A minibinder against a bacterial DUF3833 domain-containing protein

The surface this binder covers is built from β-strands and the loops that join them. It offers hydrophobic side chains, an exposed tryptophan and a tyrosine, with charged residues around them. The target is a bacterial DUF3833 domain-containing protein, and the binder is a helical miniprotein of 63 residues. Binding has not been measured, and every structure and outcome here is a computed prediction.

Target sequence: MNRLKNLILLGAVMVLSACTSPSLSHYDNTTPTLDIKEYFDGPIQAWGVVQDWRGNVTRKFDIEMVGSWDGDTGTLEEDFVYDNGKTQRRVWNITKISDKDYEGTASDIKGKARGQTNGNAVQWQYQMNLEVDGKTYLVTFDDWMFAMKDGVLINRSYIKKFGITVAELTIFMKKK

Starting binder: MTREEALEKAKEAMIEFLQRQGAPDFTEESLEKYSDEYILDFAASINIAMPEEAKLFAKYANQ

Predicted complex (target, then binder):
Amino acid sequence: MNRLKNLILLGAVMVLSACTSPSLSHYDNTTPTLDIKEYFDGPIQAWGVVQDWRGNVTRKFDIEMVGSWDGDTGTLEEDFVYDNGKTQRRVWNITKISDKDYEGTASDIKGKARGQTNGNAVQWQYQMNLEVDGKTYLVTFDDWMFAMKDGVLINRSYIKKFGITVAELTIFMKKK
Amino acid sequence: MTREEALEKAKEAMIEFLQRQGAPDFTEESLEKYSDEYILDFAASINIAMPEEAKLFAKYANQ
Repeated sequence: MNRLKNLILLGAVMVLSACTSPSLSHYDNTTPTLDIKEYFDGPIQAWGVVQDWRGNVTRKFDIEMVGSWDGDTGTLEEDFVYDNGKTQRRVWNITKISDKDYEGTASDIKGKARGQTNGNAVQWQYQMNLEVDGKTYLVTFDDWMFAMKDGVLINRSYIKKFGITVAELTIFMKKK
Repeated sequence: MTREEALEKAKEAMIEFLQRQGAPDFTEESLEKYSDEYILDFAASINIAMPEEAKLFAKYANQ
């Protein structure tokens, strides 16, 4: 009862926020063309920030990434170093489903990630259970990646709860 | 920090967040419909980018 009532109230707020969501079709014919299998092959260096919902940077990190592919199946190894000294390793298992469609899994992801490409853009979306003091909070990551010149890729992640953005990541990537 | 202090901070966070999301009429009176535990959980979930603050709210949402 209380949970359904609360979902309805949050749904009203979520509708207001959701009207501003970006669309992948906007990037028709944009260049340089971004393909996940092509870009995430070999070593990549990245740097990122996390912003809270007030817009303040609350975390900085860097990532050493290595992608490798066997046909349409690949792995992307990610080694994070955070500005508080903590480290994290993630391994994506990625499958190219079609020319523009990808799926992926990782140990910290709920279910499968779904990826789509168009022009210079990629949308990569997944759910993650975040543990905070022994309690689990399910969030959605809505990652938008844009190819730039010279092997540079800009990633803008929107972390959502109830369809509302609660945090943002900005990640600059460069192929080594 | 006491539970009551954490709850007051959680209320402030929830009000500010929702006002920024386009609900300017959301006030402390609006919170009367929600349990303390719900308010603390909401505040934890919107503060995932501020893990020390989120931990405080999550701690008291279980108590």

Target residues appear with three-letter names, such as Trp53, while binder residues are spelled out, such as phenylalanine 17. Each variant is made from the running best, initially the starting binder, and is compared with it.

The first variant changes leucine 18 to phenylalanine, arginine 20 to phenylalanine, isoleucine 46 to glutamine and alanine 54 to valine. The leucine touches Val13, the arginine Trp53 and Arg54, and the isoleucine Trp53 and Val166, while the alanine grazes Val132. The set is predicted to be strongly deleterious, and no reliable complex emerges. A polar glutamine between hydrophobic partners is one possible cause among several.

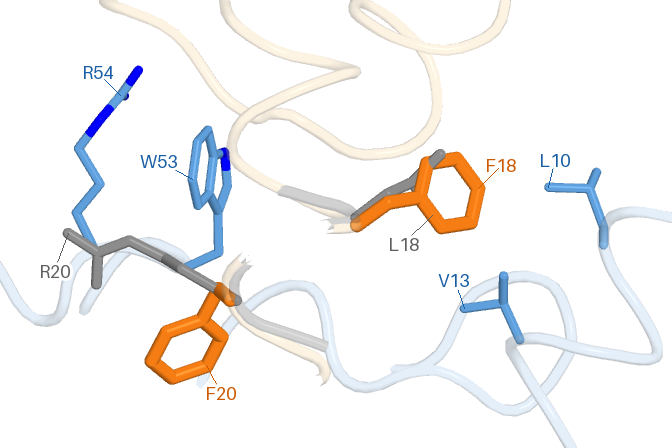
Arginine 20 and leucine 18 to phenylalanine, overlaid on the earlier pose near Val13, Trp53 and Arg54, with old side chains gray, new ones orange and target residues blue. Throughout, dashed lines are the polar contacts of just the one model drawn; the text counts only contacts that most of the models share.

Phenylalanine 17 lies against Trp53, Ile164 and Val166. It goes to lysine, together with alanine 44 to valine, beside Tyr137, and lysine 59 to histidine, at the edge of Asp133. The variant is a poorer predicted binder. The new lysine hydrogen bonds to the Thr165 backbone but misses Val166, and the valine adds Val132. A charge may suit this hydrophobic patch badly, though its effect is not isolated.

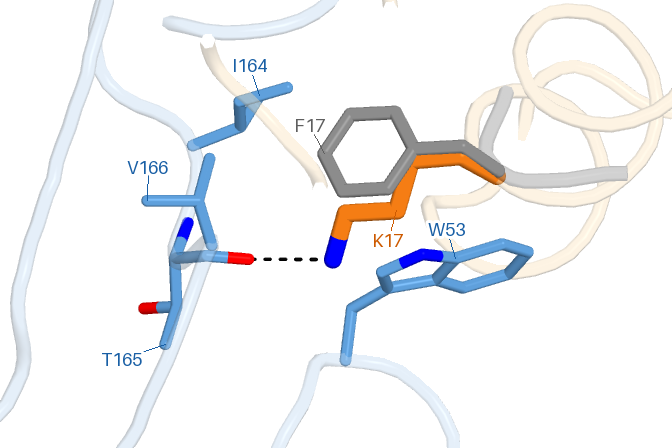
Phenylalanine 17 to lysine, with Trp53, Ile164, Thr165 and Val166.

The same hydrophobic contacts are tested by phenylalanine 17 to tyrosine alone. This is expected to hurt. Tyrosine also bonds to the Thr165 backbone and gives up Val166, and neighboring packing on Ile164 and Tyr137 is lost. The hydrogen bond apparently fails to repay the disturbed fit and the cost of taking a hydroxyl out of water.

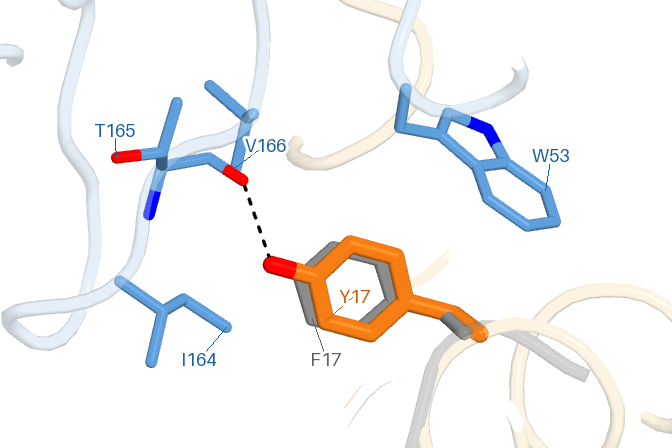
Phenylalanine 17 to tyrosine, with Trp53, Ile164, Thr165 and Val166.

Glutamine 21 to asparagine shortens a residue that rests on Ile164 from the loop after the first helix. The variant comes out ahead in the prediction and becomes the running best. Asparagine keeps Ile164, and isoleucine 48 gains Ala167. The shorter amide may let the binder settle more closely, but the contacts offer little explanation.

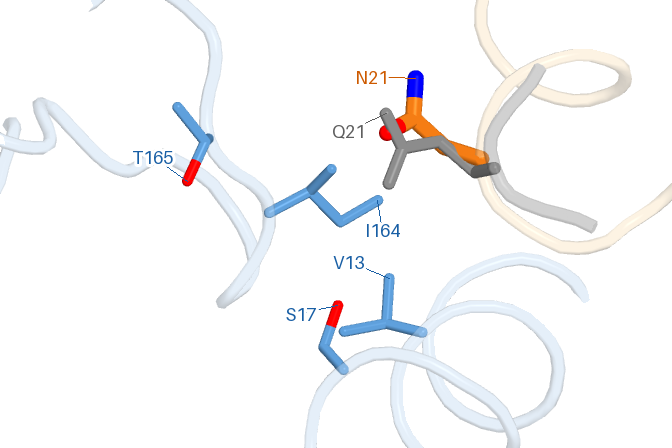
Glutamine 21 to asparagine, near Ile164 and Thr165.

Arginine 20 to lysine and asparagine 21 to leucine alter the residues facing Trp53, Arg54 and Ile164. They come with phenylalanine 42 to glutamine, against Phe162, and alanine 58 to valine, against Val132 and Tyr137. The result is a much poorer predicted binder, with no dependable placement on the target. Removing the ring beside Phe162 could contribute, but the four effects cannot be separated.

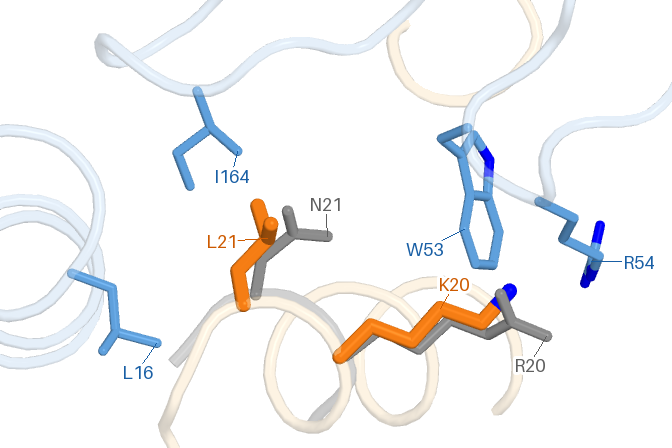
Arginine 20 to lysine and asparagine 21 to leucine, overlaid on the earlier pose near Trp53, Arg54 and Ile164.

Another variant combines tyrosine 38 to glutamate, phenylalanine 42 to tyrosine and proline 51 to methionine. The first two original residues touch Leu9 and Phe162 respectively, and the proline has no lasting partner. It falls far behind in the prediction. The binder shifts, with the glutamate on Arg3, the new tyrosine adding Leu7 and Leu10, and the methionine on Val132. Isoleucine 48 leaves Ile159, Val166 and Ala167, suggesting that contacts near the target's N-terminus are a poor trade for those on its strands.

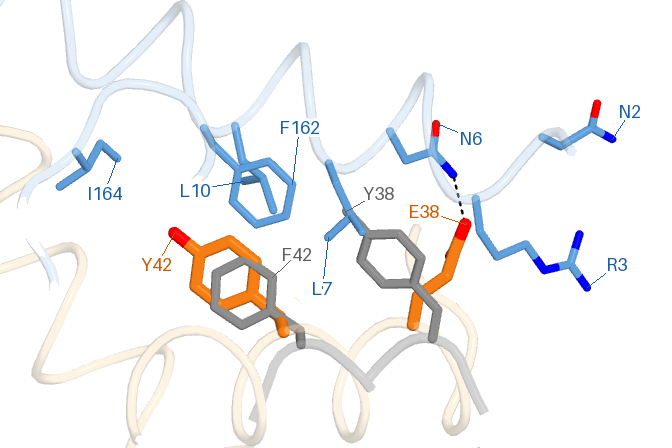
Tyrosine 38 to glutamate and phenylalanine 42 to tyrosine, with Arg3, Leu7, Leu10 and Phe162.

Arginine 20 to alanine trims the side chain lying on Trp53 and Arg54. It is joined by glutamate 37 to methionine, which has no stable contact to lose, and lysine 55 to proline, beside Asp133. Together they are predicted to be deleterious. Alanine retains only Trp53, and isoleucine 46 slips off that ring. Proline reaches Val132 as well as Asp133, but may strain the fourth helix because it lacks a backbone NH.

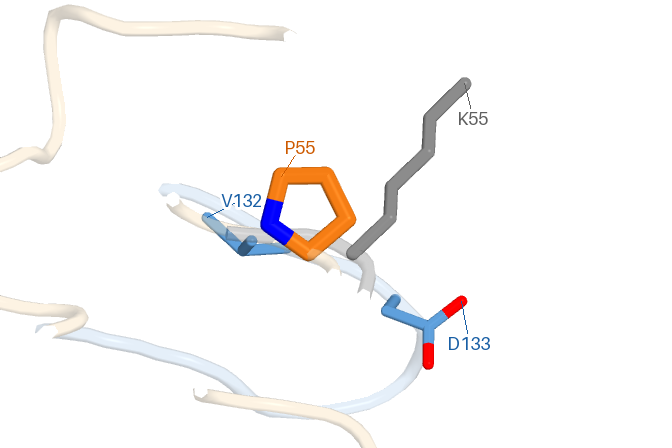
Lysine 55 to proline, with Val132 and Asp133.

Aspartate 41 forms a salt bridge with Lys135 and a hydrogen bond with Tyr137, while alanine 49 touches Asp52 and bonds through its backbone to Thr58. The substitutions here are aspartate 41 to serine and alanine 49 to phenylalanine, plus alanine 13 to serine, near Trp53, and asparagine 62 to serine, at a hydrogen bond to Lys135. They are expected to hurt. The phenylalanine reaches Val50, Leu130, Phe141, Ile159 and Ala167, but seems to displace isoleucine 48. All the polar bonds just named disappear, which probably outweighs the new packing.

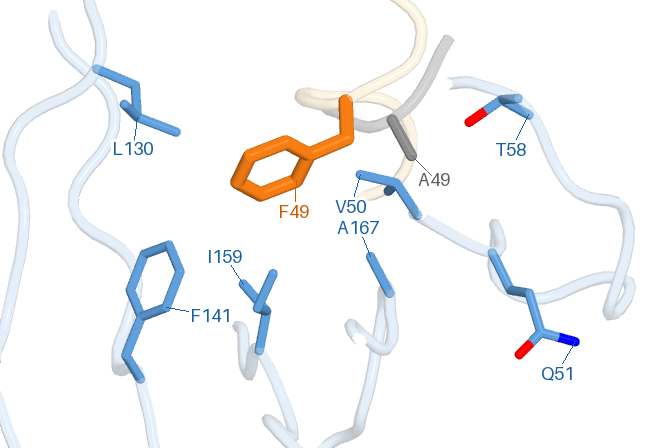
Alanine 49 to phenylalanine, with Val50, Thr58, Leu130, Phe141, Ile159 and Ala167.

Alanine 44 to lysine and alanine 58 to tyrosine enlarge two residues that touch Tyr137, and methionine 50 to arginine adds a charge beside Asp52. The combination is predicted to be severely deleterious. The arginine pairs with Asp52 but approaches the like charge of Arg54. The new tyrosine moves to Lys135, and aspartate 41 loses its salt bridge and hydrogen bond, possibly through crowding around Tyr137.

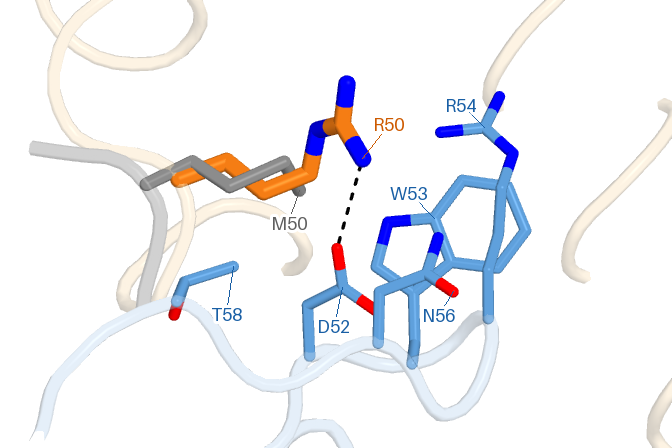
Methionine 50 to arginine, with Asp52, Arg54 and Thr58.

Phenylalanine 17 to valine shrinks the residue spanning Trp53, Ile164 and Val166. It accompanies glycine 22 to serine and alanine 23 to tyrosine, in a loop where the glycine just brushes Leu16. This variant comes out behind in the prediction. Valine reaches only Trp53, and neither loop residue finds a steady partner. Position 17 appears to need size as well as hydrophobicity.

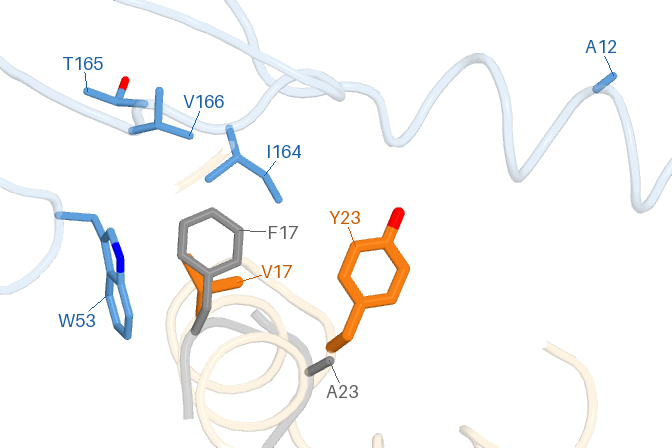
Phenylalanine 17 to valine and alanine 23 to tyrosine, with Trp53, Ile164 and Val166.

Asparagine 21 to glutamine restores the original residue at Ile164. With it come serine 45 to phenylalanine, against Tyr137 and Lys161, alanine 49 to asparagine, by Asp52 and Thr58, and alanine 61 to phenylalanine, on Lys135. These are expected to hurt greatly, and the binder's position becomes uncertain. Larger side chains may not fit where small ones approach the target so closely.

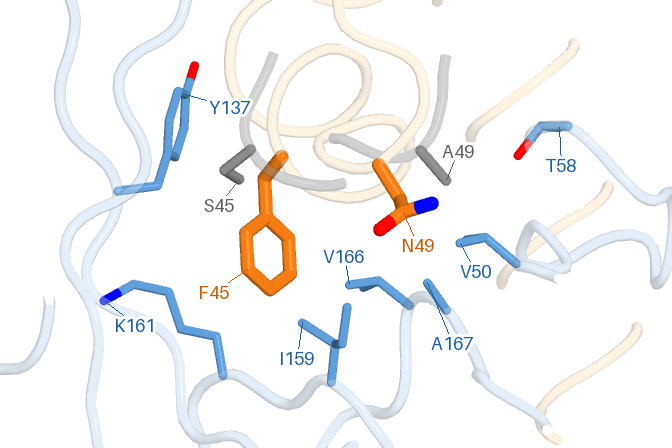
Alanine 49 to asparagine and serine 45 to phenylalanine, with Thr58, Tyr137 and Lys161.

Aspartate 41 to isoleucine replaces the partner of Lys135 and Tyr137. The variant also carries alanine 23 to methionine, previously out of contact, tyrosine 34 to aspartate, loosely near Lys5 and Leu9, and lysine 55 to arginine, on Asp133. It is a far poorer predicted binder. The methionine finds Leu9 and Val13, and the new aspartate bonds to Asn6, but the isoleucine hardly reaches Lys135 or Tyr137. Again, N-terminal contacts seem unable to replace those on the strands.

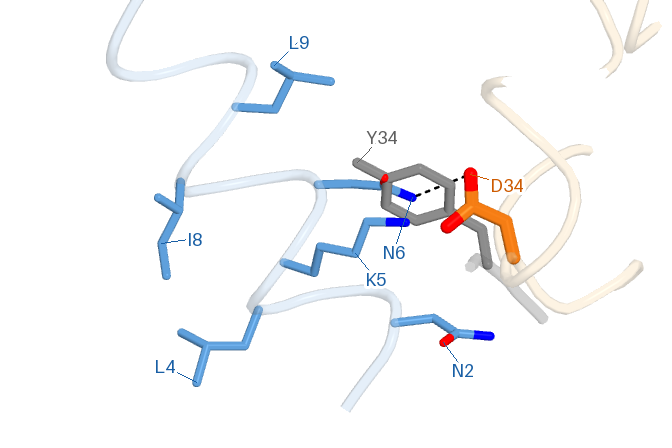
Tyrosine 34 to aspartate, with Lys5, Asn6 and Leu9.

Serine 35 to threonine, at a position without a regular partner, is combined with methionine 50 to asparagine, on Asp52, and alanine 58 to valine, on Val132 and Tyr137. The set is predicted to be beneficial and becomes the running best. Threonine touches Asn2, asparagine moves to Thr58, and valine keeps both partners. Alanine 54 now packs against Val132, and glutamate 53 pairs with Arg54. A snugger fit around Val132 is plausible, though no single substitution can take the credit.

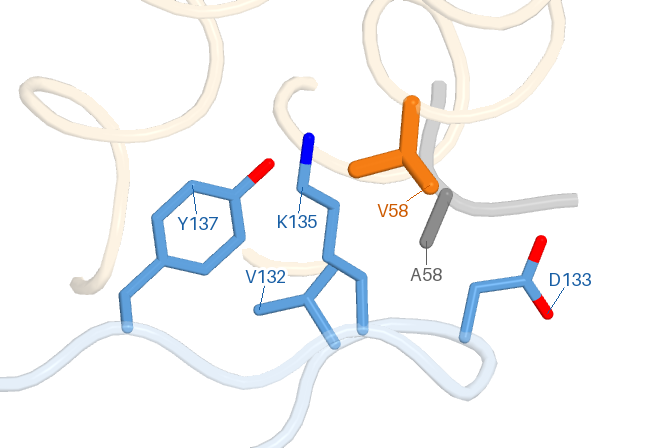
Alanine 58 to valine, with Val132, Asp133, Lys135 and Tyr137.

Alanine 49 to glycine removes the methyl group touching Asp52. It is predicted to be neutral, so the running best stands. The backbone hydrogen bond to Thr58 survives, suggesting that the main chain matters more here than the methyl group.

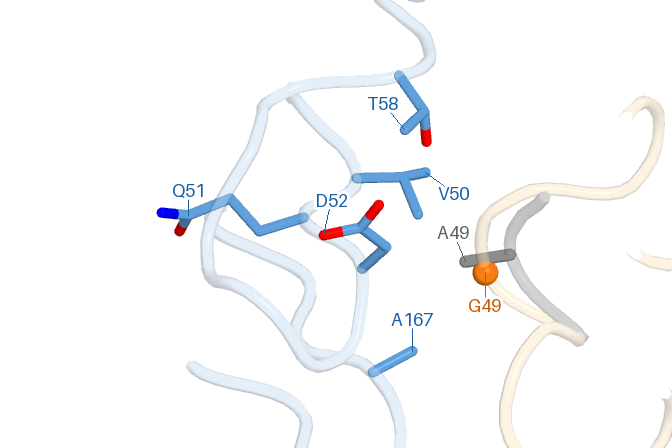
Alanine 49 to glycine, with Val50, Asp52 and Thr58.

Arginine 20 to phenylalanine, at Trp53 and Arg54, is now tried with glutamate 37 to glutamine, still out of contact, and alanine 44 to leucine, on Tyr137. The prediction puts this variant far behind. The phenylalanine keeps only Trp53, and the leucine stays on Tyr137. Phenylalanine 17 loses Val166, asparagine 21 loses Ile164, and aspartate 41 loses its salt bridge, as though the added bulk unseats both helices.

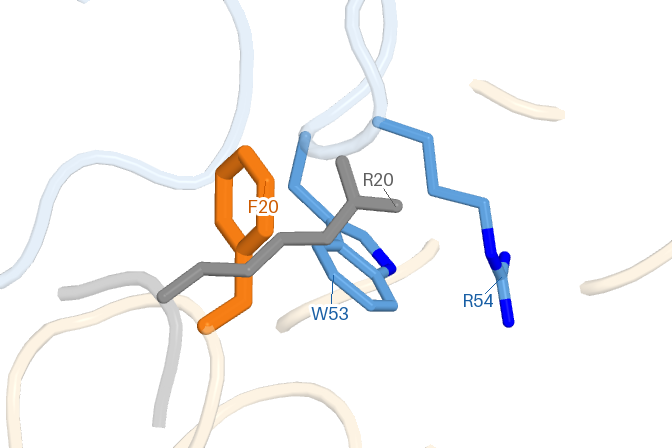
Arginine 20 to phenylalanine, with Trp53 and Arg54.

Proline 51 to methionine, by itself, changes a residue that only skims Val132. It is expected to make little difference and is not kept. Methionine packs against Val132, but glutamate 53 parts from Arg54, and the two effects may cancel.

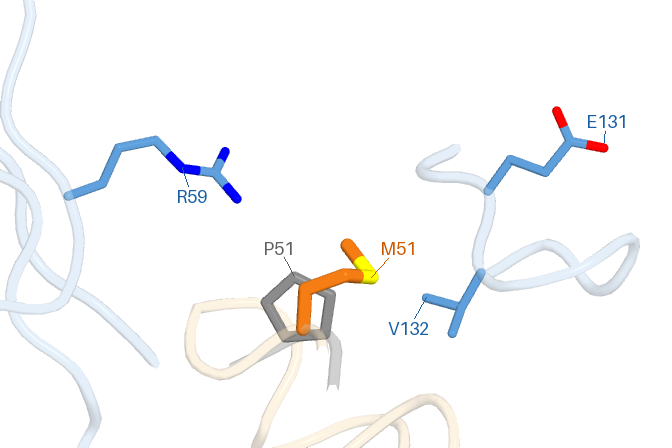
Proline 51 to methionine, with Arg59, Glu131 and Val132.

Alanine 49 to glycine and proline 51 to methionine return, by Thr58 and Val132. They are joined by lysine 33 to glutamate, marginally near Lys5, and serine 45 to alanine, against Tyr137, Lys161 and Phe162. This is a better predicted binder and becomes the running best. The glycine and methionine behave as before, the glutamate has no steady contact, and alanine 45 keeps the serine's partners. Isoleucine 46 gains Phe162, and isoleucine 48 regains Ile159. Alanine favors a helix and buries no hydroxyl, which may help, but neither it nor the glutamate is tested alone.

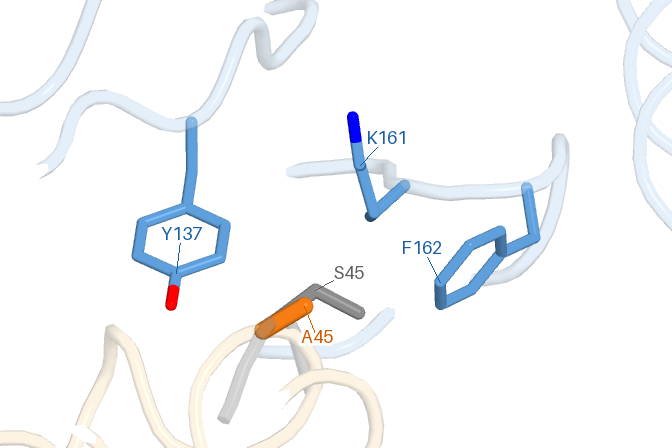
Serine 45 to alanine, with Tyr137, Lys161 and Phe162.

This variant is the best overall, a far better predicted binder than the start, with a confidently modelled interface. It carries asparagine 21, glutamate 33, threonine 35, alanine 45, glycine 49, asparagine 50, methionine 51 and valine 58.

Final binder: MTREEALEKAKEAMIEFLQRNGAPDFTEESLEEYTDEYILDFAAAINIGNMEEAKLFVKYANQ

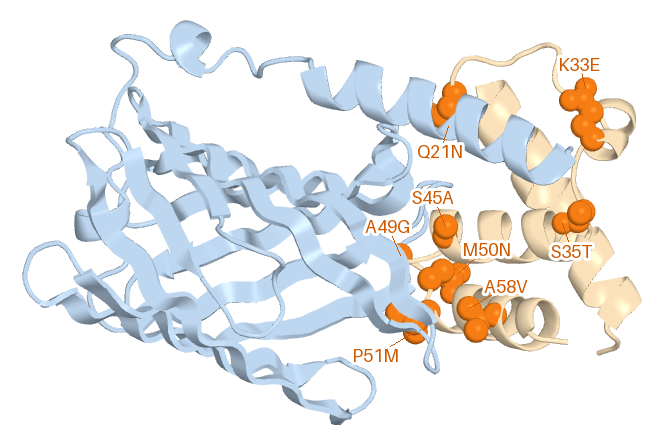
The final complex, with the target pale blue, the binder pale orange and side chains that differ from the start as orange spheres.

The predictions favor a hydrophobic center: phenylalanine 17 and isoleucine 46 on Trp53 and Val166, phenylalanine 42 on Phe162, and isoleucine 48 on Leu130, Ile159 and Val166. Around Tyr137 they favor small residues at binder positions 44 and 45, with valine 58 bridging to Val132. Asparagine is preferred to glutamine at position 21.

Polar contacts surround this center. Aspartate 41 engages Lys135 and Tyr137, glutamate 16 pairs with Arg54, asparagine 47 bonds to Trp53, and a small residue at position 49 offers its backbone to Thr58. Every improved design also retains arginine 20 on Trp53.

The predictions disfavor a polar or smaller side chain at position 17, bulk beside Tyr137, loss of the acid at position 41, and trading strand contacts for the target's N-terminus. Of these warnings, only the one against a hydroxyl at position 17 rests on a single substitution, and the others are inferred from combinations.